Side-chain replacements in a minibinder against an SseB N-terminal domain protein

The starting design was an 89-residue minibinder that lay against a helix and neighbouring strands of its target, the SseB protein N-terminal domain-containing protein from Streptosporangium saharense. Nothing was measured experimentally; all structures and binding effects were computed predictions.

Target sequence, possibly one domain of the protein: MTSALFVPVRRGRIANSLRLFTTPGGERIVAAFTSSARLRFVLGVGHPWVRLAYPALRALIRELEVDRVVVDPVAMPIRRHHGRSVA

Starting binder: MRRRAHVDIPEVALRYMTREVKRAKTREERVAIVAAYLPPHTPAEIADLIVAGLRGNGLDDAAEAARELAKRQGGKLSFEDVADILASL

Here is the predicted structure of the unmutated complex.
Amino acid sequence: MTSALFVPVRRGRIANSLRLFTTPGGERIVAAFTSSARLRFVLGVGHPWVRLAYPALRALIRELEVDRVVVDPVAMPIRRHHGRSVA
Amino acid sequence: MRRRAHVDIPEVALRYMTREVKRAKTREERVAIVAAYLPPHTPAEIADLIVAGLRGNGLDDAAEAARELAKRQGGKLSFEDVADILASL
């Protein structure tokens, strides 16, 4: 069974770290996507990602301070732009 | 206020996969563990990932051996190759 997910990574050094997101409530999450198209829709065409099988993702999450994994977030888990000027 | 953690993806994946492989009692079991961890990677991507993971865990001699094996196989490692490598660590 191919339960691989497209998981956003941090651009920069070697793209070998998962990108963490912070919800408006302060939770740290890892976002994972069932397709690259969904990822590009939410995060943008140029956002880097890696494909990971579920056990590999679970291993990485155990090493990270992450509150939860969100699979296929819609355009909702937005971050900095909403909390910057208004708040 | 926000906390970020960075992990080396090959290093962590290899470490956990090795732990499970070492607990397995049969080669077939070890291959199944590897096959659960490494899709959707191609055999060439697997070779790169395994070498990087071994190096990330400080296992440079094993990484060199894995790279040499991959070189003889067109830059590729199969799930069986990986299972055998990890079992021998």
């Amino acid at each position: 069974m191919t339960s691989a997910l497209f998981v956003p990574v941090r651009r920069g050094r070697i793209a070998n770290s998962l990108r963490l997101f912070t919800t408006p409530g302060g939770e740290r999450i890892v976002a994972a996507f069932t397709s690259s198209a969904r990822l590009r829709f939410v995060l943008g065409v140029g956002h880097p990602w890696v494909r990971l099988a579920y056990p590999a993702l679970r291993a990485l999450i155990r090493e990270l301070e992450v509150d939860r994994v969100v699979v296929d977030p819609v355009a909702m888990p937005i971050r900095r732009h909403h909390g910057r000027s208004v708040a | 206020m926000r906390r970020r953690a960075h992990v080396d993806i090959p290093e962590v994946a290899l470490r956990y996969m090795t732990r499970e492989v070492k607990r397995a009692k049969t080669r077939e079991e070890r291959v199944a563990i590897v096959a659960a961890y490494l899709p959707p990677h191609t055999p060439a991507e697997i070779a790169d990932l395994i070498v990087a993971g071994l190096r990330g865990n400080g296992l440079d001699d094993a990484a060199e051996a894995a790279r040499e094996l991959a070189k003889r196989q067109g830059g590729k490692l199969s799930f069986e190759d990986v299972a055998d490598i990890l079992a021998s660590l």

In the binder's first helix, Ile9, Val12, Arg15 and Tyr16 covered the target helix around Leu60 and Glu63, with Ile9 also making a backbone hydrogen bond to target Asn16. The preceding loop contributed His6 and Val7. Tyr37, in the binder's second helix, and Pro40, in the following loop, extended the interface toward target Pro55 and Arg51. Each candidate was built on and compared with the baseline, the best design up to that point.

The first candidate changed binder Arg15 to Ala and Tyr37 to Asn. The arginine had formed a salt bridge with target Glu63, and the tyrosine had rested on target Pro55 and Ala56. With these replacements, the binder was predicted to hold the target far less firmly. No reliable binding arrangement emerged, plausibly because a charge pair and a broad packing surface disappeared together.

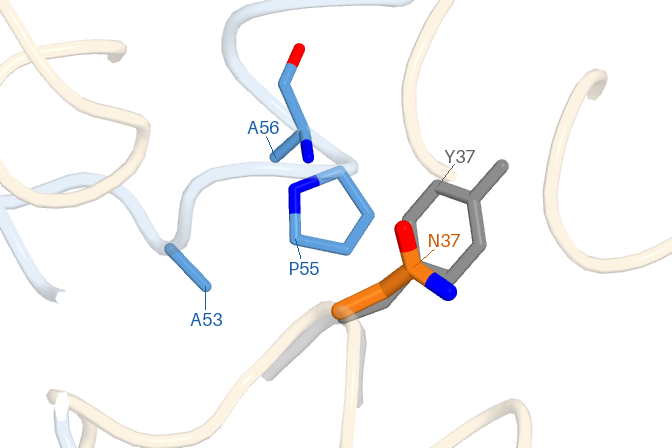
Tyr37 to Asn is overlaid on the baseline pose near target Ala53, Pro55 and Ala56, with the old side chain gray, the new one orange and target residues blue. Dashes in these pictures mark polar contacts in a single prediction; the text goes by what most predictions agree on, which may be fewer bonds.

The second candidate changed Ile9 to Tyr and Tyr16 to Met. Ile9 had touched target Asn16, Ser17 and Leu60, while Tyr16 had lain across target Ala59, Arg62 and Glu63, hydrogen bonding to the glutamate. The modelled grip loosened greatly, and the binder's position became uncertain. A ring may have crowded position 9, and methionine could not supply the hydroxyl of Tyr16.

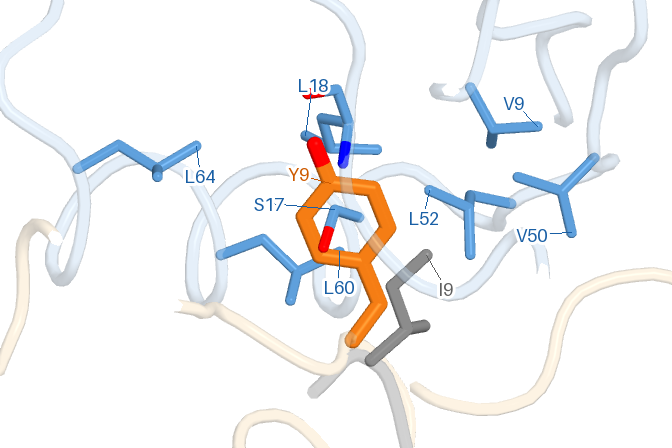
Ile9 to Tyr is overlaid on the baseline pose among target Ser17, Leu18, Leu52, Leu60 and Leu64.

Next came Arg4 to Gln with Pro40 to Arg. Binder Arg4 had no consistent partner, whereas Pro40 had sat against target Ala4 and Arg51. The computed change in binding was a large decrease, with no dependable placement. Repulsion between the new arginine and target Arg51 was one possible cause, though the two replacements could not be separated.

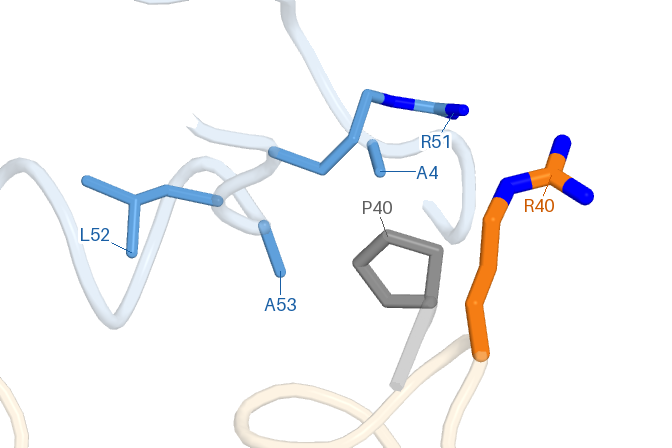
Pro40 to Arg is shown beside target Ala4, Arg51, Leu52 and Ala53.

The fourth candidate changed Arg2 to Thr and His41 to Tyr. Arg2 had made no lasting contact, and His41 had only grazed target Arg51. By prediction, the pair left the binder binding about as tightly, and it was not kept. Tyr41 hydrogen bonded to the backbone of target Arg51 without evident net benefit, while binder position 2 still lacked a partner.

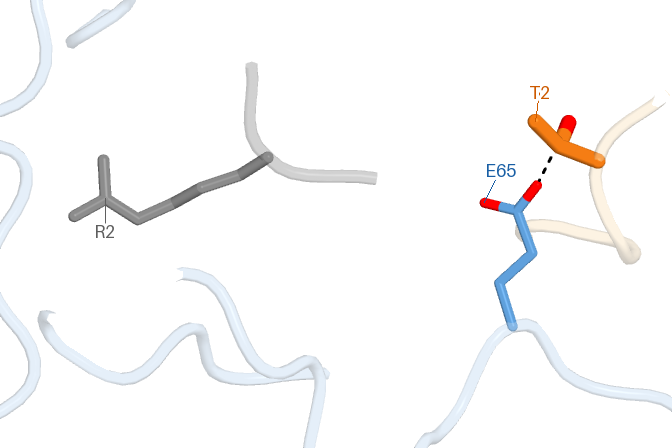
Arg2 to Thr is shown near target Glu65, with the baseline binder overlaid on the new pose.

The fifth candidate combined Asp8 to Thr, at a position just brushing target Asn16, with Pro40 to Leu, beside target Ala4 and Arg51. The binder was predicted to hold the target much less firmly and could not be placed with confidence. Proline restricts the backbone, so its removal may have relaxed a loop shape needed for docking.

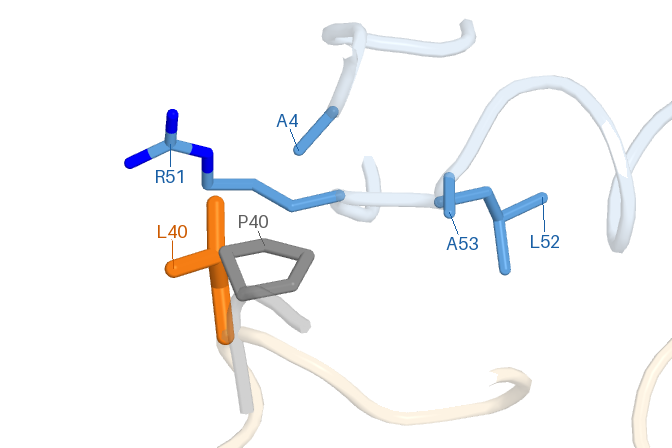
Pro40 to Leu is shown with target Ala4, Arg51, Leu52 and Ala53.

The sixth candidate changed Tyr16 to Phe and Pro40 to Asp, altering the hydrogen-bond donor to target Glu63 and the ring against target Ala4 and Arg51. The predicted grip loosened sharply, leaving no trustworthy complex. The missing hydroxyl, the missing proline or both could have been responsible.

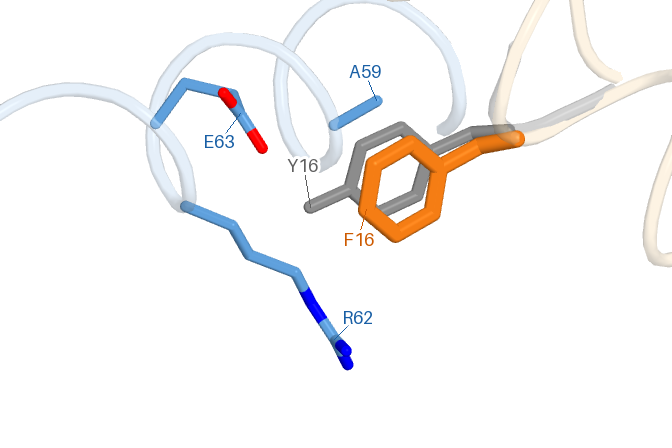
Tyr16 to Phe is overlaid on the baseline pose beside target Ala59, Arg62 and Glu63.

The seventh candidate paired Arg2 to Tyr with Arg15 to Ile. Of these arginines, only Arg15 had a regular partner, target Glu63. Computed binding showed a large decrease, and the docking was unresolved. As in the first candidate, loss of the salt bridge was a reasonable explanation, although neither tested it alone.

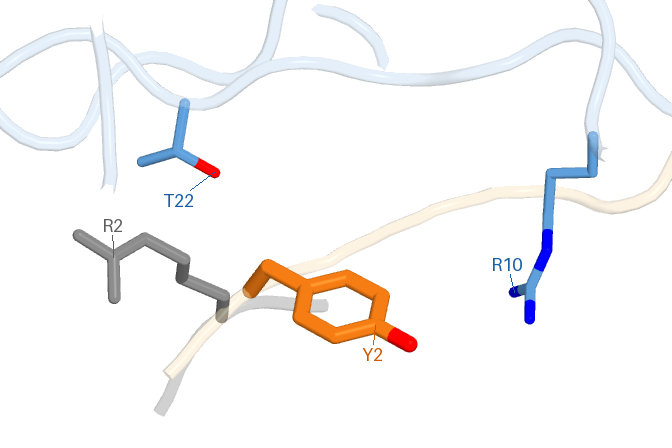
Arg2 to Tyr is overlaid on the baseline pose near target Arg10 and Thr22.

The eighth candidate changed Arg2 to Met and Arg4 to Gln, two loop residues without persistent target contacts. The pair was expected to leave the binder binding far less tightly, and no convincing pose was found. The contacts did not explain this. Because the third candidate also carried Gln4, its result could not safely be blamed on position 40.

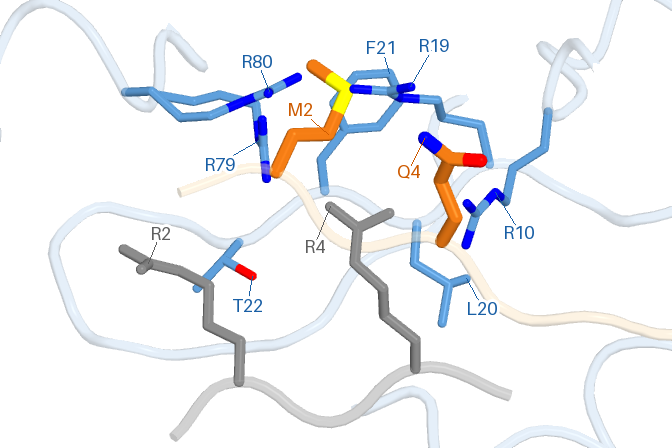
Arg2 to Met and Arg4 to Gln are overlaid on the baseline pose near target Arg10, Arg19, Leu20 and Thr22.

The ninth candidate made one replacement, Pro39 to His, where the proline had scarcely reached target Ala53. The binder was predicted to hold the target far more firmly, and this became the baseline. His39 lay against target Thr2 and Ala53 and hydrogen bonded to both the side chain and backbone of that threonine. Binder Pro40 also gained contact with target Ala53, and binder Arg3 with target Glu63. The longer, polar ring probably engaged an edge of the site that proline could not reach.

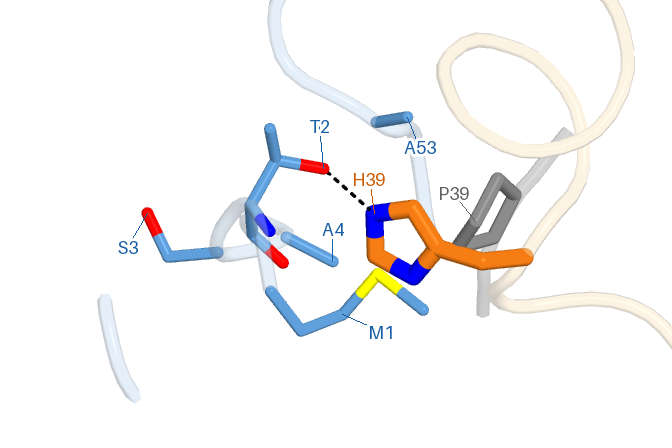
Pro39 to His is shown with target Met1, Thr2, Ser3, Ala4 and Ala53.

The tenth candidate changed Val7 to Met and Pro40 to Met. Val7 had touched target Glu63 and Leu64, and Pro40 target Ala4, Arg51 and Ala53. The modelled grip loosened greatly, with no reliable arrangement to inspect. Flexible chains may have been poor substitutes for two compact loop residues.

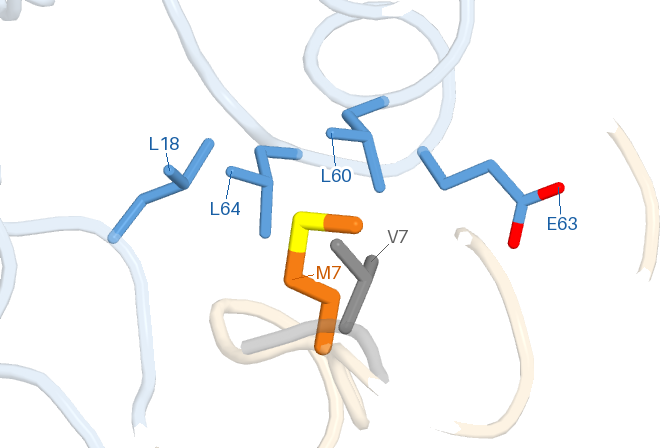
Val7 to Met is shown among target Leu18, Leu60, Glu63 and Leu64.

The eleventh candidate changed Ile9 to Val and Ala13 to Leu, a turn apart in the first helix. In this baseline Ile9 had contacted target Asn16, Ser17, Leu18 and Leu60, while Ala13 had no stable contact. Computed binding increased, and both replacements were carried forward. Val9 kept the backbone hydrogen bond and the packing, except against Ser17, and Leu13 reached target Ala56 and Leu60. Binder Arg3 and His41 gained hydrogen bonds to the backbones of target Leu64 and Arg51, respectively. Fuller hydrophobic coverage of the target helix was a likely reason, but the credit belonged to the pair.

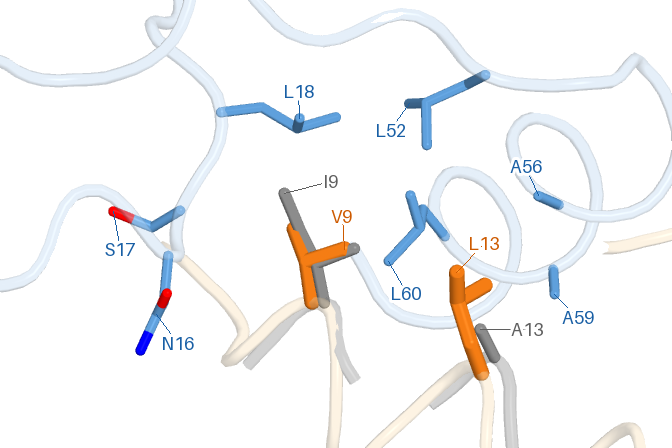
Ile9 to Val and Ala13 to Leu are shown with target Asn16, Leu18, Ala56 and Leu60.

The twelfth candidate combined Val7 to Ile, next to target Glu63 and Leu64, with Pro40 to Asp, over target Ala4, Arg51 and Ala53. These were predicted to leave the binder binding much less tightly, in no well-defined position. Both candidates containing Asp40 had now fared badly, suggesting that a carboxylate suited this alanine-lined patch poorly despite the nearby arginine.

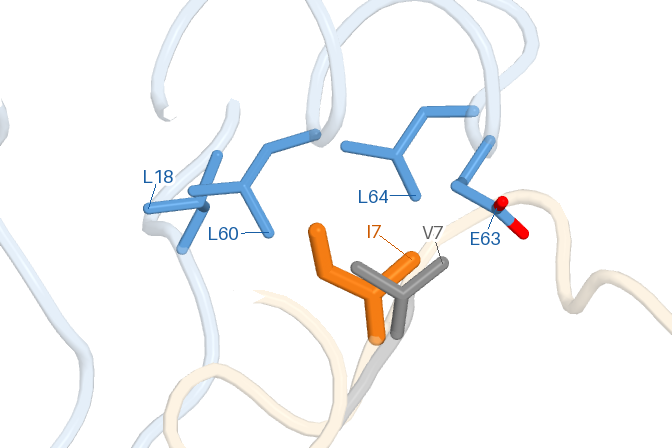
Val7 to Ile is shown among target Leu18, Leu60, Glu63 and Leu64.

The thirteenth candidate changed Leu13 to Pro and Tyr37 to Leu. Leu13 had covered target Ala56 and Leu60, and Tyr37 target Pro55 and Ala56. In the model, the binder held the target far less firmly and had no credible placement. Proline probably distorted the first helix, and leucine may not have matched the tyrosine's flat surface.

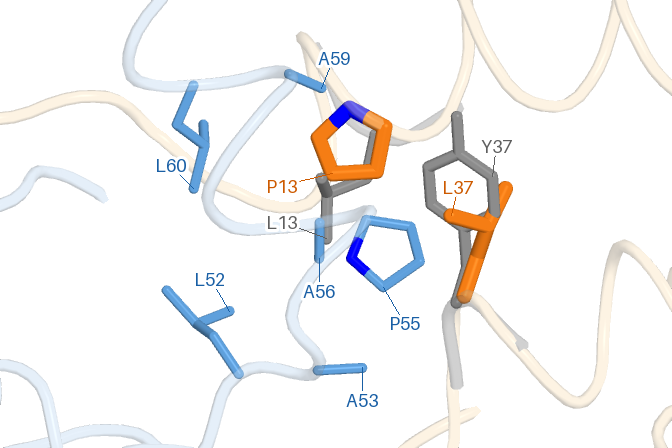
Leu13 to Pro and Tyr37 to Leu are overlaid on the baseline pose near target Pro55, Ala56 and Leu60.

The fourteenth candidate changed Arg4 to His and Val12 to Tyr. By this stage binder Arg4 had backbone hydrogen bonds with target Glu63 and Glu65 and a salt bridge to Glu63, while Val12 sat against target Ala59, Leu60 and Glu63. The predicted grip loosened greatly. His4 only skimmed target Glu63 and Leu64, and Tyr12 packed against Glu63 alone. Binder Arg3 also lost contacts with target Leu64 and Val66. The tyrosine was probably too large for the valine's seat, while histidine may have weakened the loop's attachment.

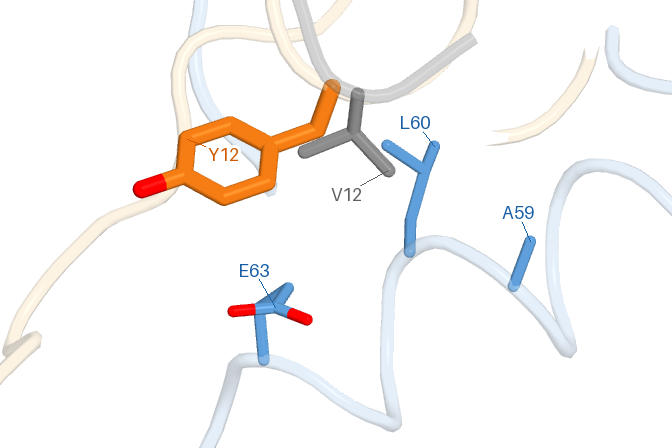
Val12 to Tyr is shown beside target Ala59, Leu60 and Glu63.

The fifteenth candidate changed His39 to Tyr and His41 to Tyr. His39 had rested on target Thr2 and Ala53, and His41 had hydrogen bonded to the backbone of target Arg51. The computed change in binding was a decrease. Yet Tyr39 spread over target Met1 through Ala4 as well as Ala53, hydrogen bonding to the Ser3 backbone, and Tyr41 kept the Arg51 bond while adding packing there. These more extensive contacts did not account for the decline.

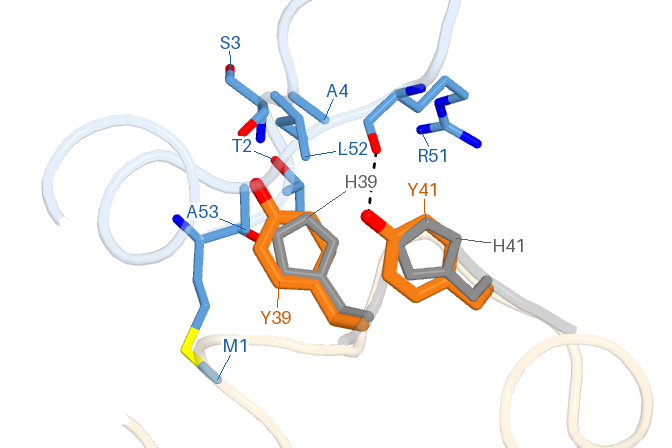
His39 to Tyr and His41 to Tyr are shown with target Met1 through Ala4 and Arg51 through Ala53.

The sixteenth candidate changed only Pro40 to Gln, at the contact with target Ala4, Arg51 and Ala53. This was expected to leave the binder binding less tightly. Glutamine retained those partners, added target Leu52 and formed hydrogen bonds with Arg51. This isolated replacement suggested that proline's rigidity was worth more than extra contacts, a reading consistent with every other candidate altered at position 40.

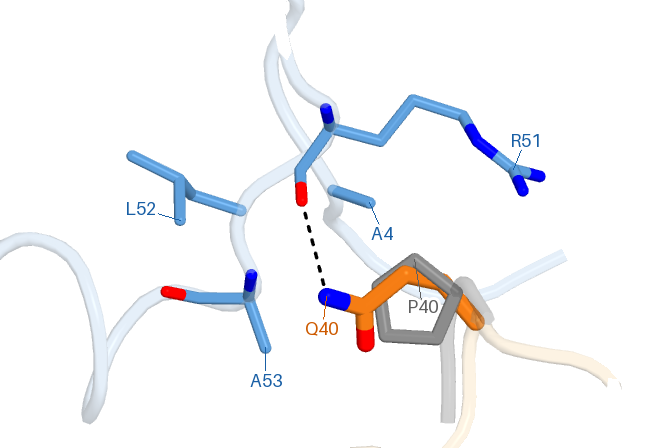
Pro40 to Gln is shown against target Ala4, Arg51, Leu52 and Ala53.

The seventeenth candidate changed Val7 to Asn and Val12 to Met. Between them, the valines had covered target Ala59, Leu60, Glu63 and Leu64. The binder was predicted to hold the target far less firmly. Asn7 touched target Ser17 and Leu64, Met12 exchanged target Ala59 for Leu64, and binder Arg3 lost its hold on target Leu64 and Glu65. A polar group and a longer chain may have disturbed the close fit along the target helix.

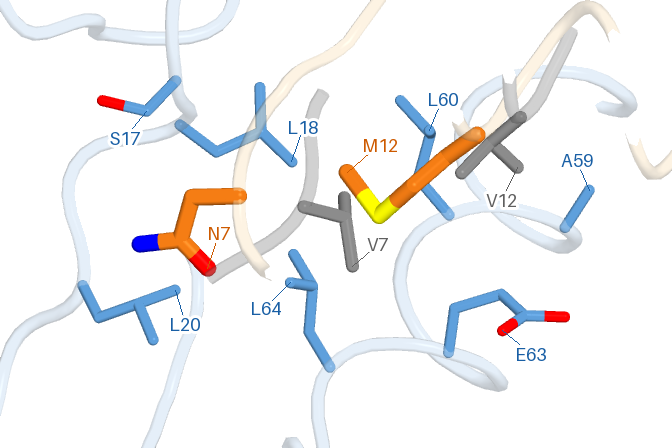
Val7 to Asn and Val12 to Met are shown with target Ser17, Ala59, Leu60, Glu63 and Leu64.

The eighteenth candidate changed Ala5 to Asp and Asp8 to Thr. Ala5 had made only glancing contact with target Leu20, Arg28, Leu64 and Glu65, as had Asp8 with target Asn16. The modelled grip tightened, and both replacements were kept. Asp5 lay against target Leu20 and formed a salt bridge with target Arg28, while Thr8 met target Ala15. Binder Arg3 lost its contacts with target Leu64 and Glu65, but binder Arg2 paired with Glu65, despite also approaching the like-charged Arg28. The new salt bridges plausibly outweighed those costs, though neither replacement was isolated. That Thr8 was tolerated here pointed toward Leu40 as the fifth candidate's problem.

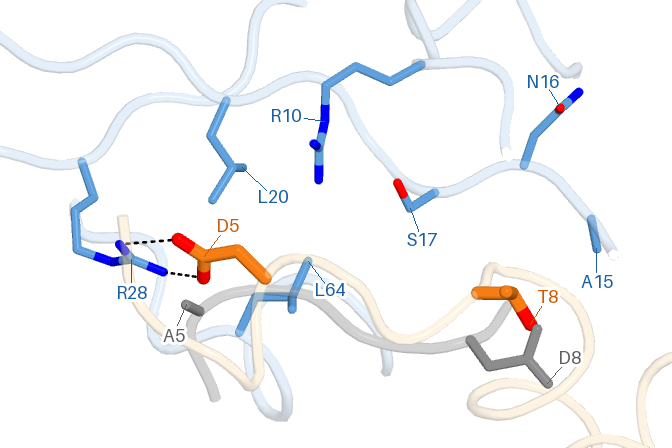
Ala5 to Asp and Asp8 to Thr are shown with target Ala15, Asn16, Leu20 and Arg28.

This candidate was the best overall, with predicted binding far better than that of the starting design. It carried Ala5 to Asp, Asp8 to Thr, Ile9 to Val, Ala13 to Leu and Pro39 to His.

Final binder: MRRRDHVTVPEVLLRYMTREVKRAKTREERVAIVAAYLHPHTPAEIADLIVAGLRGNGLDDAAEAARELAKRQGGKLSFEDVADILASL

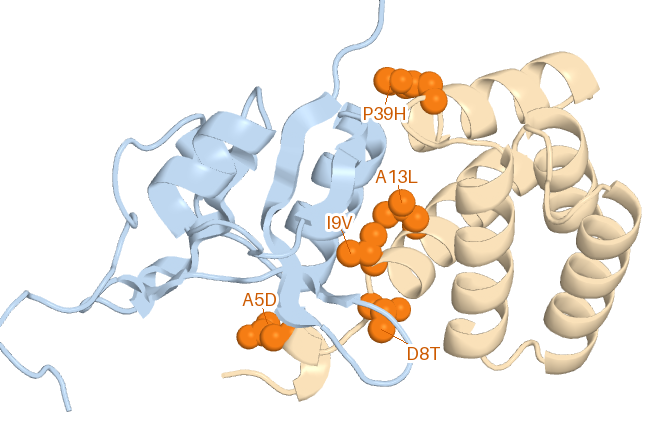
The whole final complex is shown with the target pale blue, the binder pale orange and side chains that differ from the start as orange spheres.

For this target, the predictions favored aliphatic binder residues around target Leu60 and its helix: compact valines at positions 7, 9 and 12, and a longer leucine at 13. Around that core, they favored binder Arg15 and Tyr16 as charged and hydrogen-bonding partners for target Glu63, and the ring of Tyr37 over target Pro55 and Ala56. In the binder's opening loop, they favored an acid at position 5 facing target Arg28, a threonine at 8 and retention of Arg4. All of these preferences came from paired replacements. The cleanest evidence supported binder His39 beside target Thr2 and Ala53, followed by a rigid Pro40 against target Ala4 and Arg51. The predictions disfavored designs that replaced that proline, enlarged the valine positions, removed the partners of target Glu63 or put proline at position 13, and extra contacts from binder positions 39 to 41 were not enough in themselves to improve a design.